# Editing a minibinder against a Bacillus metallophosphatase

The starting design is a 73-residue minibinder that lays its opening loop, two helices and nearby loops against a metallophosphatase family protein from Bacillus. All structures and outcomes here are computed predictions, and none has been confirmed by experiment.

Target sequence: MRYAFITDIHGKRDNLEKVLEHIQTFSSIHEIICLGDVFEVKVPKKDLKDFQFQCMEQVLDLDWELMNLLKDIRVIKGNQEERILSLIPEKEFPKDFYNFLIHMPLEIHLTPMVRLTHGHTFDWTGEEDYWRPSNVHYWSSPWIFYGHNHQNVLFEVKEIENNPYYERKSIINGKPITLDSASRYLINIGDMKYDHPSWMLLDTLENQITYNILY

Starting binder sequence: RRRLQYSPASDDYDDQIEALLAIARGEDPEDYEYESDEQLIPYLFLAMGAFPPGSPNYEALREGYERYLRRQQ

A model of the two together, with the target as the first chain:
């Protein structure tokens, strides 16, 4: 089956539209799944502790057309969605918006091999010019797809003398990468927040991933 | 002002990317401050990875990284 993964939209509806158009040029996409951070919270981080809710416009600019674009797409809850739920009293939500947020799962076990998560709950280690999740090599799902830190990067996880070793794999925009079914991978799918939104194609029959970065 | 502690585990990770972009462009990082070029250099390098090579933000961070690295020499 062929899956399309998107993440970290941060309210950028134009970027989402570009990516959805690009996905439509591919045949046999079984499902599109979003790994979280659909929205962008307006409350500055420094003001979160003392925040007093008065209206939703303090927290975000709710874009119903953005939500309509996602109506048939499974969405994982990211840290932006958690923050929205923490800042707005339940009674103040439009009902459809609240239901959209509360039904977002924290992760998806797509296949025995494939786990999808946003990544905001990981521990992280800096590796040259990339961040890498740490303490995840013992997870039962060997292929972990995530976002959160806005990077297109691939790691193969190997074990040497019972210790994990992380090999960064080269990626080329639009070129399929065949994954070894016996190996573990940490697969960061990038983001849609900035001027070059990206999405991930997973082919579970061919065991291939393809990074798609739109300039 | 908050001290830069750039990490995806930080509660303000996205704000720190914007602060690093501002620093790389010679602009005001607003709510953030840093102690030294030595602190800043690895952060600029790590932030480059949030953007595709050749993109405007990537190039701004790369140029900033190279500028601050030269100041250490």
């Amino acid at each position: 089956m062929r899956y399309a993964f998107i993440t970290d939209i941060h309210g950028k509806r134009d970027n989402l539209e570009k990516v959805l158009e690009h996905i439509q040029t591919f045949s046999s996409i079984h499902e599109i799944i979003c790994l979280g951070d659909v929205f962008e919270v307006k409350v500055p981080k420094k003001d979160l502790k003392d925040f007093q809710f008065q209206c939703m416009e303090q927290v975000l600019d709710l874009d119903w057309e953005l939500m309509n674009l996602l109506k048939d797409i499974r969405v994982i809850k990211g840290n932006q969605e958690e923050r929205i739920l923490s800042l707005i009293p339940e009674k103040e939500f439009p009902k459809d918006f609240y239901n959209f947020l509360i039904h977002m799962p924290l992760e998806i076990h797509l296949t025995p091999m494939v786990r999808l998560t946003h990544g905001h709950t990981f521990d992280w280690t800096g590796e040259e010019d990339y961040w890498r999740p740490s303490n995840v090599h013992y997870w039962s799902s060997p292929w972990i797809f995530y976002g959160h830190n806005h990077q297109n990067v691939l790691f193969e996880v190997k074990e040497i003398e019972n210790n994990p070793y992380y090999e960064r794999k080269s990626i080329i925009n639009g070129k399929p990468i065949t994954l070894d079914s016996a190996s573990r991978y940490l697969i960061n799918i990038g983001d849609m927040k900035y001027d070059h939104p990206s999405w991930m194609l997973l082919d579970t029959l061919e065991n291939q991933i393809t990074y798609n970065i739109l300039y | 002002r908050r001290r830069l502690q750039y990490s995806p585990a930080s509660d303000d990770y996205d704000d720190q990317i914007e602060a690093l972009l501002a620093i790389a462009r010679g602009e005001d990082p607003e709510d953030y401050e840093y102690e030294s070029d030595e602190q800043l250099i690895p952060y600029l390098f790590l932030a480059m990875g949030a953007f595709p090579p050749g993109s405007p933000n990537y190039e701004a961070l790369r140029e900033g990284y190279e500028r601050y690295l030269r100041r250490q020499q």

In the binder's opening loop, Y6 rests on target W131, while P8 nestles against target W124, W131 and N149. From the first helix, Y13, D14 and E18 hydrogen-bond to target N149, H150 and Y194, respectively. From the second, F45 and L46 cover much of the target stretch from G126 to W131, and the following loop brings F51 and P52 to target H196. Binder D11, D12 and D31 meet a basic patch formed by target K45, K46 and R83.

Each step edits the best binder so far, called the incumbent, and is judged against it.

## Step 1: P8K

The binder bearing P8K is predicted to underperform the incumbent by a wide margin. Proline fits against target W124, W131 and N149, and its backbone hydrogen-bonds to target H148. With lysine, the binder cannot be placed reliably. A flexible, charged side chain is probably a poor substitute for a compact ring that also restrains the loop. P8 stays.

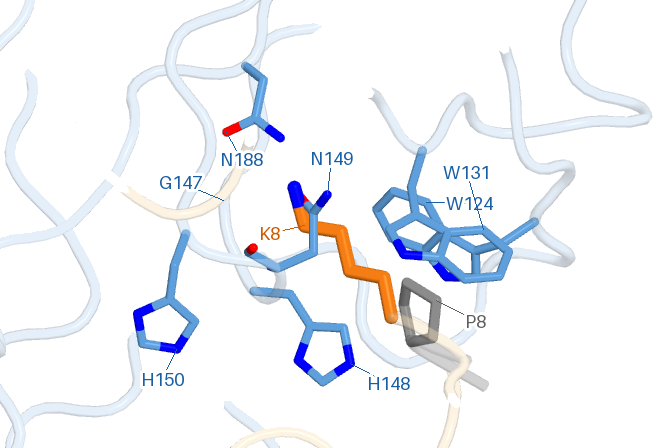
P8K laid onto the earlier design's pose, with the old side chain gray, the new one orange and target residues, including W124, W131 and N149, blue. Dashes in these pictures mark polar contacts in a single prediction; a bond that most other predictions lack is treated as absent in the text.

## Step 2: R2F, Y6F and D15Q

Against the incumbent, R2F, Y6F and D15Q together win decisively on predicted binding. Binder R2 only grazes target K45, whereas F2 lies against K45 and K46, plausibly using their hydrocarbon stems without the repulsion of another positive charge. Binder F6 keeps the contact with target W131 while shedding a hydroxyl, and Q15 brushes target K45 and R83. Binder D14 also ends up near the similarly charged target E40.

No single edit can claim the gain. All three are carried forward.

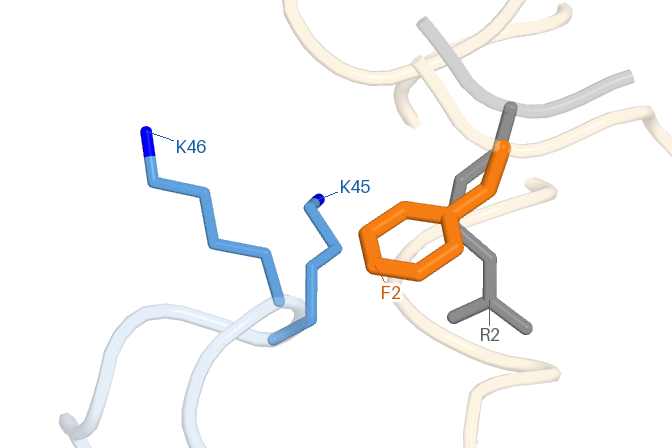
The R2F edit beside target K45 and K46.

## Step 3: F6N, D14N and A50G

Modelled with the target, the variant carrying F6N, D14N and A50G seems a far weaker binder, and its position is uncertain. In the incumbent, F6 leans on target W131, D14 hydrogen-bonds to target H150 and forms a salt bridge with K193, and A50 makes only glancing contact. The edits remove an aromatic ring and a charge while putting flexible glycine in a helix. Any of these could contribute, and none is kept.

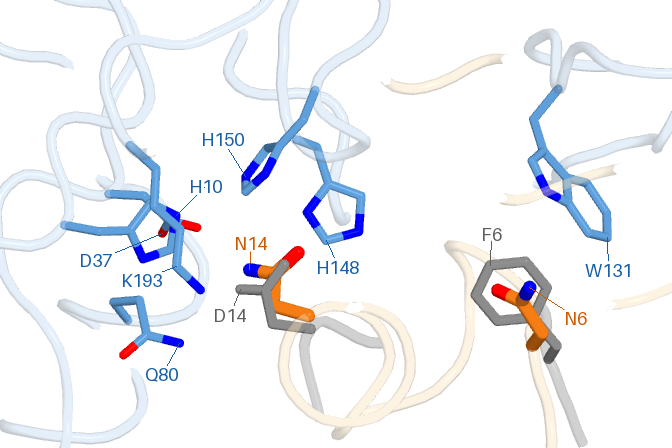
D14N and F6N, shown with target residues including W131, H150 and K193.

## Step 4: F6M, D14P and Q15M

The combination of F6M, D14P and Q15M seems to hurt predicted binding severely. No dependable arrangement of the complex emerges, so there are no new contacts to interpret. Proline cannot reproduce the bonds from binder D14 to target H150 and K193, and it may distort the first helix. The methionines, one replacing the ring against target W131, could share the blame. The incumbent stands.

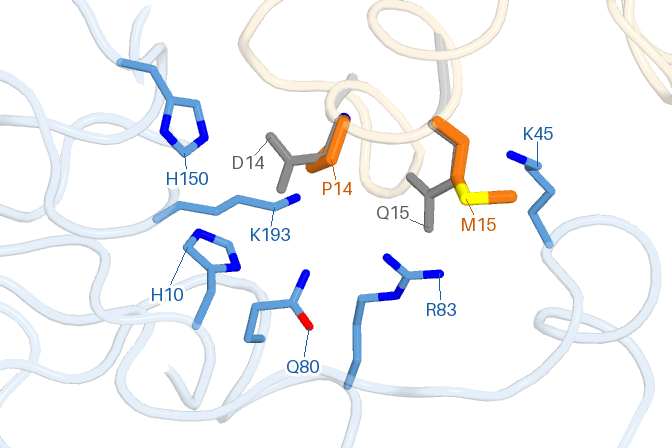
D14P and Q15M overlaid on the earlier design's pose, near target K45, R83, H150 and K193.

## Step 5: F2L

Owing to F2L, the complex is predicted to strengthen. Leucine lies against target K45 and K46 as phenylalanine does, so this contact needs no aromatic ring. Nearby, binder D11 gains a salt bridge with target K45, and binder Q15 gains a hydrogen bond to that lysine's backbone. Binder D31 trades its salt bridge with target K46 for packing. The smaller leucine may let its neighbours settle more favorably around the lysines, and L2 joins the incumbent.

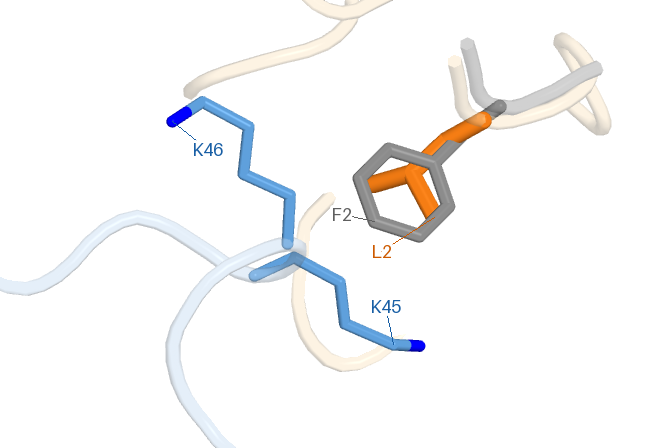
The F2L edit next to target K45 and K46.

## Step 6: G49R

The binder bearing G49R falls far short of the incumbent in the prediction. G49, in the second helix, hydrogen-bonds through its backbone to target Q151. Arginine loses that bond and merely skims target D129 and Q151. Binder Y13 and D14 also lose their packing against target W131 and H150, respectively, although binder D31 regains its salt bridge. The long side chain may keep the helix from seating closely. G49 is retained.

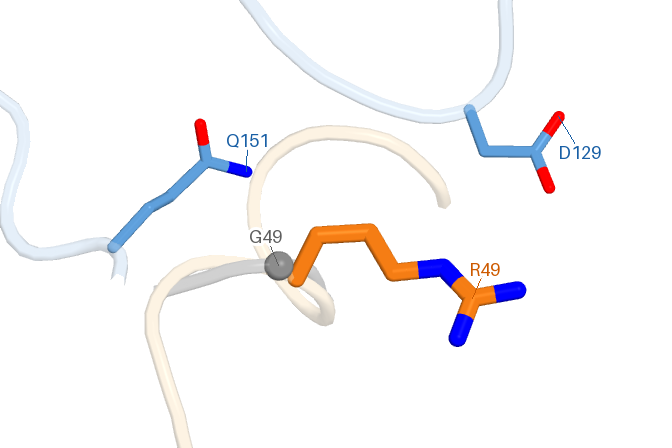
G49R with target D129 and Q151.

## Step 7: F51V

Against the incumbent, F51V is expected to lose heavily on binding. From the loop after the second helix, phenylalanine reaches the ring of target Y194. Valine manages only a faint contact with target H150, and binder Y13 loses its packing on target W131. Valine is probably too short to maintain the aromatic contact that supports this side of the interface, so F51 stays.

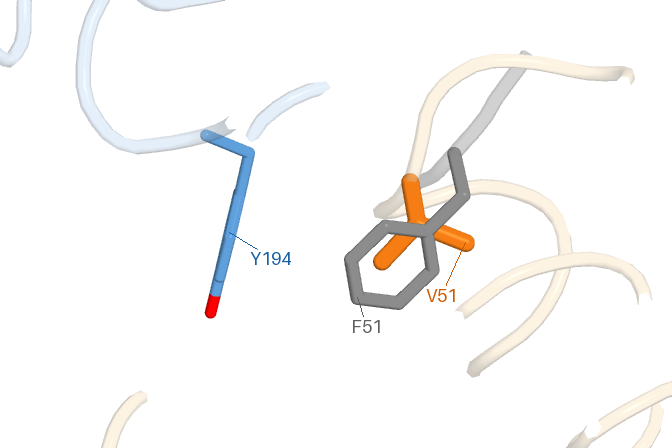
F51V alongside target Y194.

## Step 8: D14Y

The D14Y variant, modelled in complex with the target, appears a much weaker binder and has no trustworthy placement. Binder D14 sits close to the acidic target residues D37 and E40, but it also bonds to target H150 and K193. Tyrosine removes the like-charge pairing at the cost of the salt bridge, and its bulky ring may not fit this polar site. The edit is dropped.

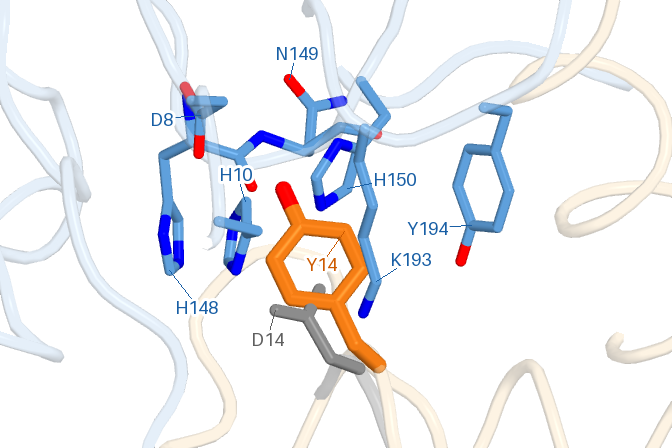
D14Y laid onto the earlier design's pose, among target residues including H10, H148, H150 and K193.

## Step 9: P52V

The P52V edit seems to help predicted binding. Both side chains rest on target H196 and Y215, so the contacts do not explain the gain. Valine might fit that surface better or allow the loop a more comfortable backbone shape. V52 is carried forward.

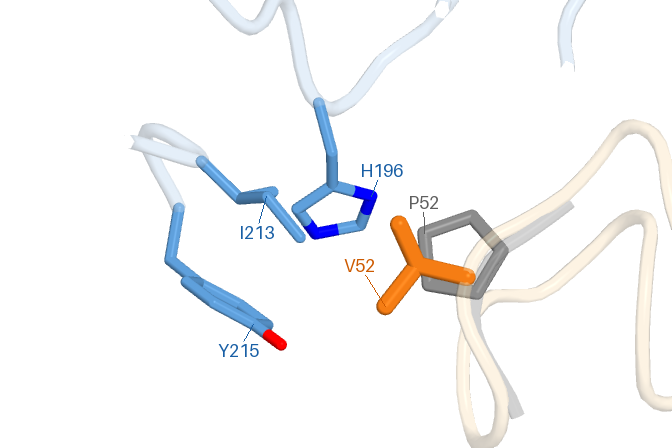
P52V with target H196, I213 and Y215.

## Step 10: L2E, Q15D and G49S

With L2E, Q15D and G49S, the complex is predicted to weaken. Each new residue does find a polar partner: E2 hydrogen-bonds to the backbone of target K46, D15 forms a salt bridge with target R83, and S49 hydrogen-bonds to target Q151 while touching Y130.

However, position 2 stops packing on target K45, position 15 gives up target P44 and K45, and binder D14 loses its salt bridge with target K193. New polar bonds must repay the cost of displacing water, and these may not cover the losses too. The incumbent is unchanged.

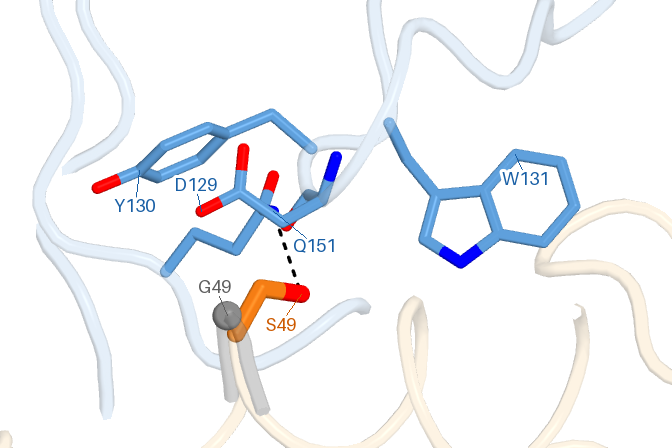
G49S amid target D129, Y130, W131 and Q151.

## Step 11: P8F

The binder bearing P8F is computed to perform far below the incumbent, with no reliable docked position. Phenylalanine might look a natural partner for target W124 and W131, yet it fares badly, as lysine does. This suggests that proline's size and backbone geometry, including its bond to target H148, matter more than being nonpolar. P8 remains.

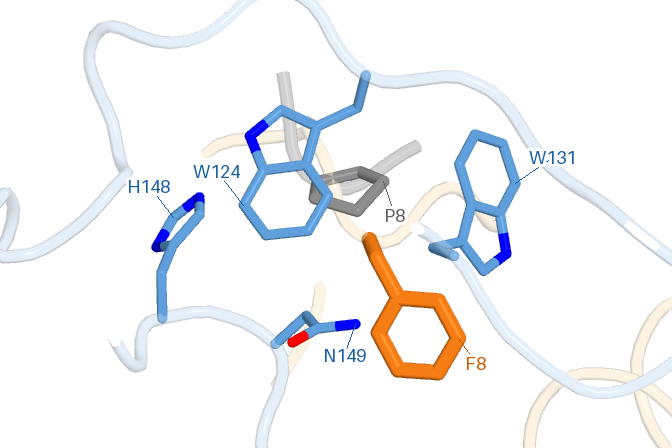
P8F beside target W124, W131, H148 and N149.

## Step 12: D14N

Against the incumbent, D14N likely loses on binding, according to the prediction. Asparagine keeps the contacts with target H150, adds a hydrogen bond to target H10 and avoids repulsion from target D37 and E40. It also forfeits the salt bridge with target K193, which may be worth more than those gains. D14 is kept.

The loss is milder than in step 3, hinting that F6N or A50G contributed there, although the incumbent has since changed.

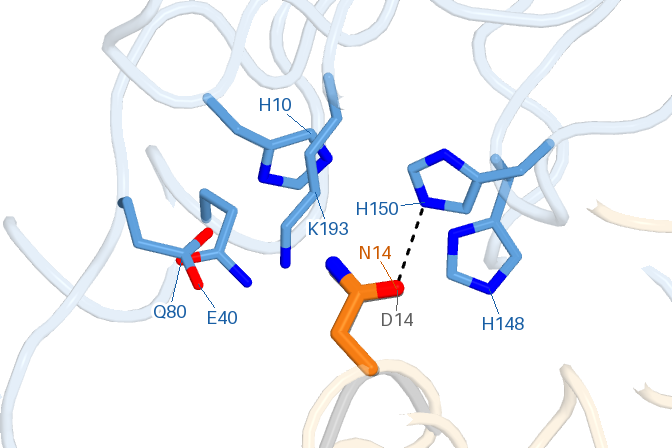
D14N among target residues including H10, E40, H150 and K193.

## Step 13: Q15A, E18D and V52P

The variant with Q15A, E18D and V52P is seemingly a weaker binder in the modelled complex. Alanine loses glutamine's contact with target P44 and its hydrogen bond to the K45 backbone. Binder D18 still bonds to target Y194, while P52 keeps target H196 but loses Y215. Binder D12 gains a salt bridge with target K45. Undoing step 9 plausibly accounts for some of the loss, but the shares cannot be separated. None of the edits is adopted.

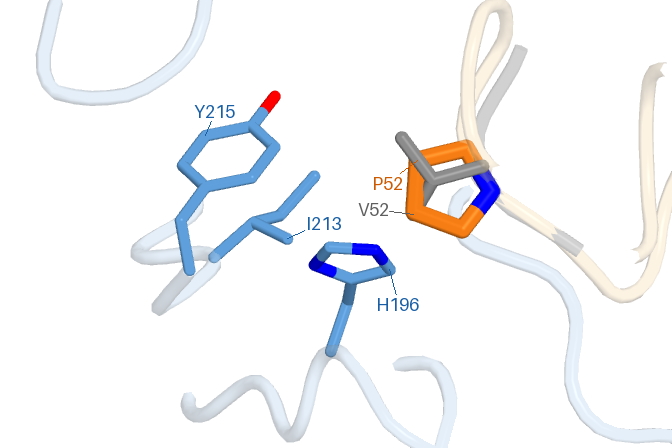
V52P near target H196, I213 and Y215.

## Step 14: Q15E

The Q15E edit seems to do little or nothing to predicted binding. Glutamate has nearly the shape of glutamine and preserves both the packing on target P44 and the hydrogen bond to the K45 backbone. Reach may therefore count for more than charge here, even beside a basic patch. The incumbent keeps Q15.

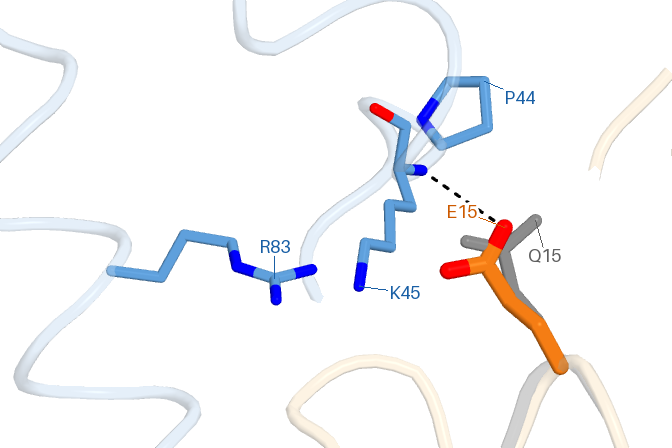
Q15E with target P44, K45 and R83.

## Step 15: A9M, D11E and P56V

With A9M, D11E and P56V, the modelled complex weakens sharply. Binder A9 hardly meets the target, whereas M9 presses against target W124, W131, H148 and N149, the very residues that binder P8 uses. Binder E11 loses aspartate's salt bridges to target K45 and R83, making a backbone hydrogen bond to target N79 instead. Position 56 has no lasting contact in either form.

Binder L2, F6 and P8 also lose packing on target K45, W131 and W124, respectively. The longer side chains may be displacing the opening loop, and the set is discarded.

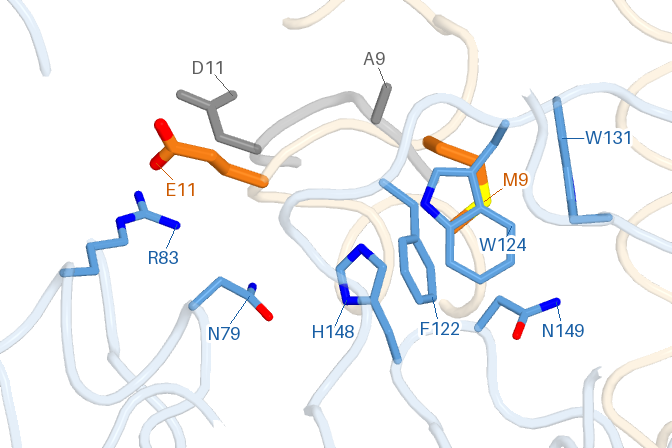
D11E and A9M with target residues including N79, R83, W124 and W131.

## Step 16: V52T

The binder bearing V52T is predicted to perform much like the incumbent. Threonine shares valine's branched shape, keeps the contacts with target H196 and Y215, and adds a hydrogen bond to H196. That bond may simply replace one the hydroxyl would make with water. V52 stays.

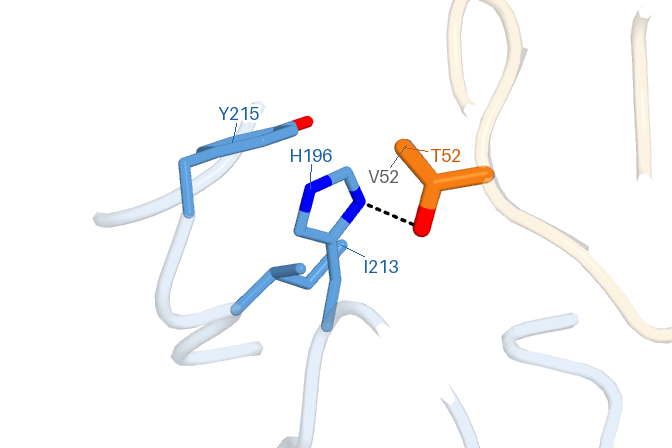
V52T next to target H196, I213 and Y215.

## Step 17: F6Y, D31K and F45M

Against the incumbent, F6Y, D31K and F45M together lose badly on predicted binding. Binder Y6 still meets target W131, and M45 still lies on target E128 and D129. The clearest local change is at binder position 31, where aspartate has a salt bridge with target K46 and lysine holds no steady contact, perhaps through repulsion.

Elsewhere the interface shifts: binder E18 gains a salt bridge with target K193, for example, while binder L2 and Y13 lose packing on target K45 and H150. The charge reversal is a reasonable suspect but is not tested alone. All three edits are left behind.

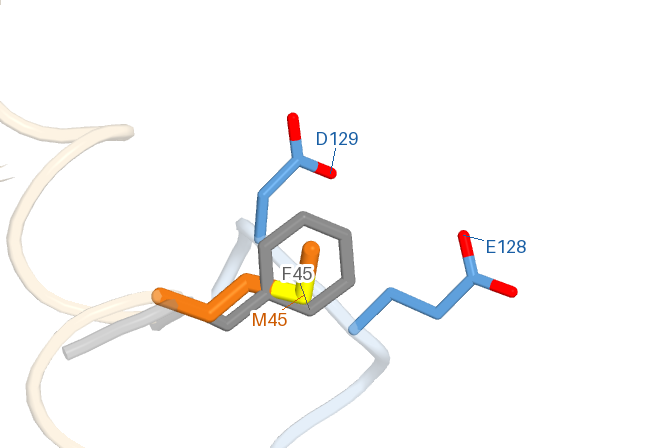
F45M beside target E128 and D129.

## Step 18: P8L

Modelled with the target, the P8L variant appears a far weaker binder, and where it sits is unresolved. Leucine is nonpolar and smaller than phenylalanine, but it too lacks the ring closure that constrains proline's backbone. The fit against target W124, W131 and N149 probably depends on that compact, rigid shape. P8 is retained.

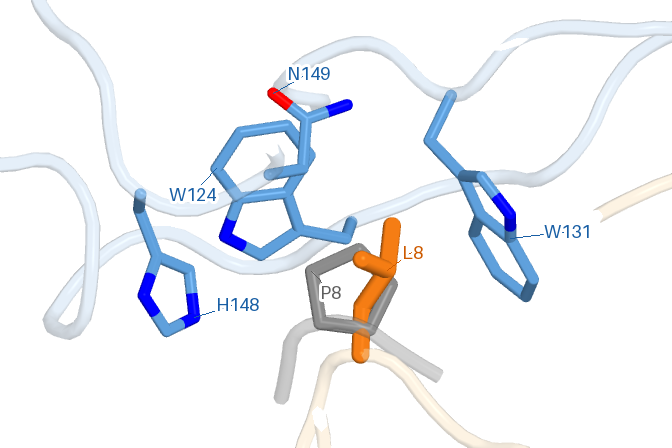
P8L with target W124, W131, H148 and N149.

## The resulting design

The best design is the incumbent established in step 9. It differs from the start by R2L, Y6F, D15Q and P52V, is predicted to bind far better, and has a confidently modelled interface.

Final binder sequence: RLRLQFSPASDDYDQQIEALLAIARGEDPEDYEYESDEQLIPYLFLAMGAFVPGSPNYEALREGYERYLRRQQ

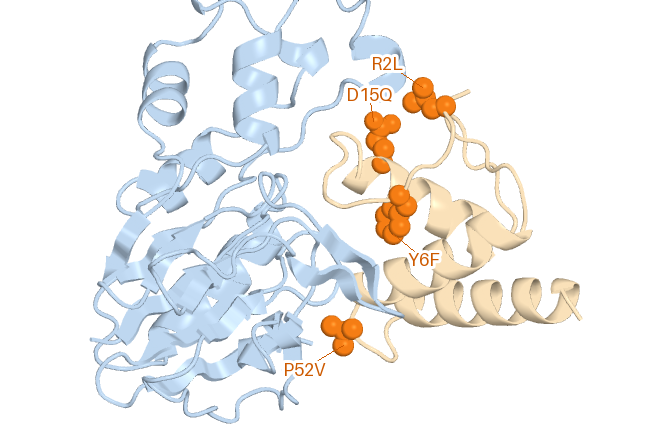
The whole final complex, with the target pale blue, the binder pale orange and the side chains that differ from the start as orange spheres.

## What this target wants from a binder

The predictions favor a closely fitted loop against target W124 and W131, with proline at binder position 8 and phenylalanine alongside at 6, although the latter is never tested alone. They favor aspartate at 14 for target H150 and K193, glycine over arginine at 49 beside target Q151, and phenylalanine at 51 to reach target Y194. Binder Y13, E18, F45 and L46 extend the modelled interface, but their individual preferences remain open.

Around the target's basic patch, the favored binder has leucine at 2, glutamine or glutamate at 15, and aspartates at 11 and 31, those last two supported only by combined edits. At 52, a small branched residue, valine or threonine, suits target H196 and Y215.

The predictions argue against replacing binder P8, neutralizing or enlarging D14, putting a bulky residue at 49 or shortening F51. They also suggest caution about crowding the opening loop or trading established contacts for new polar bonds.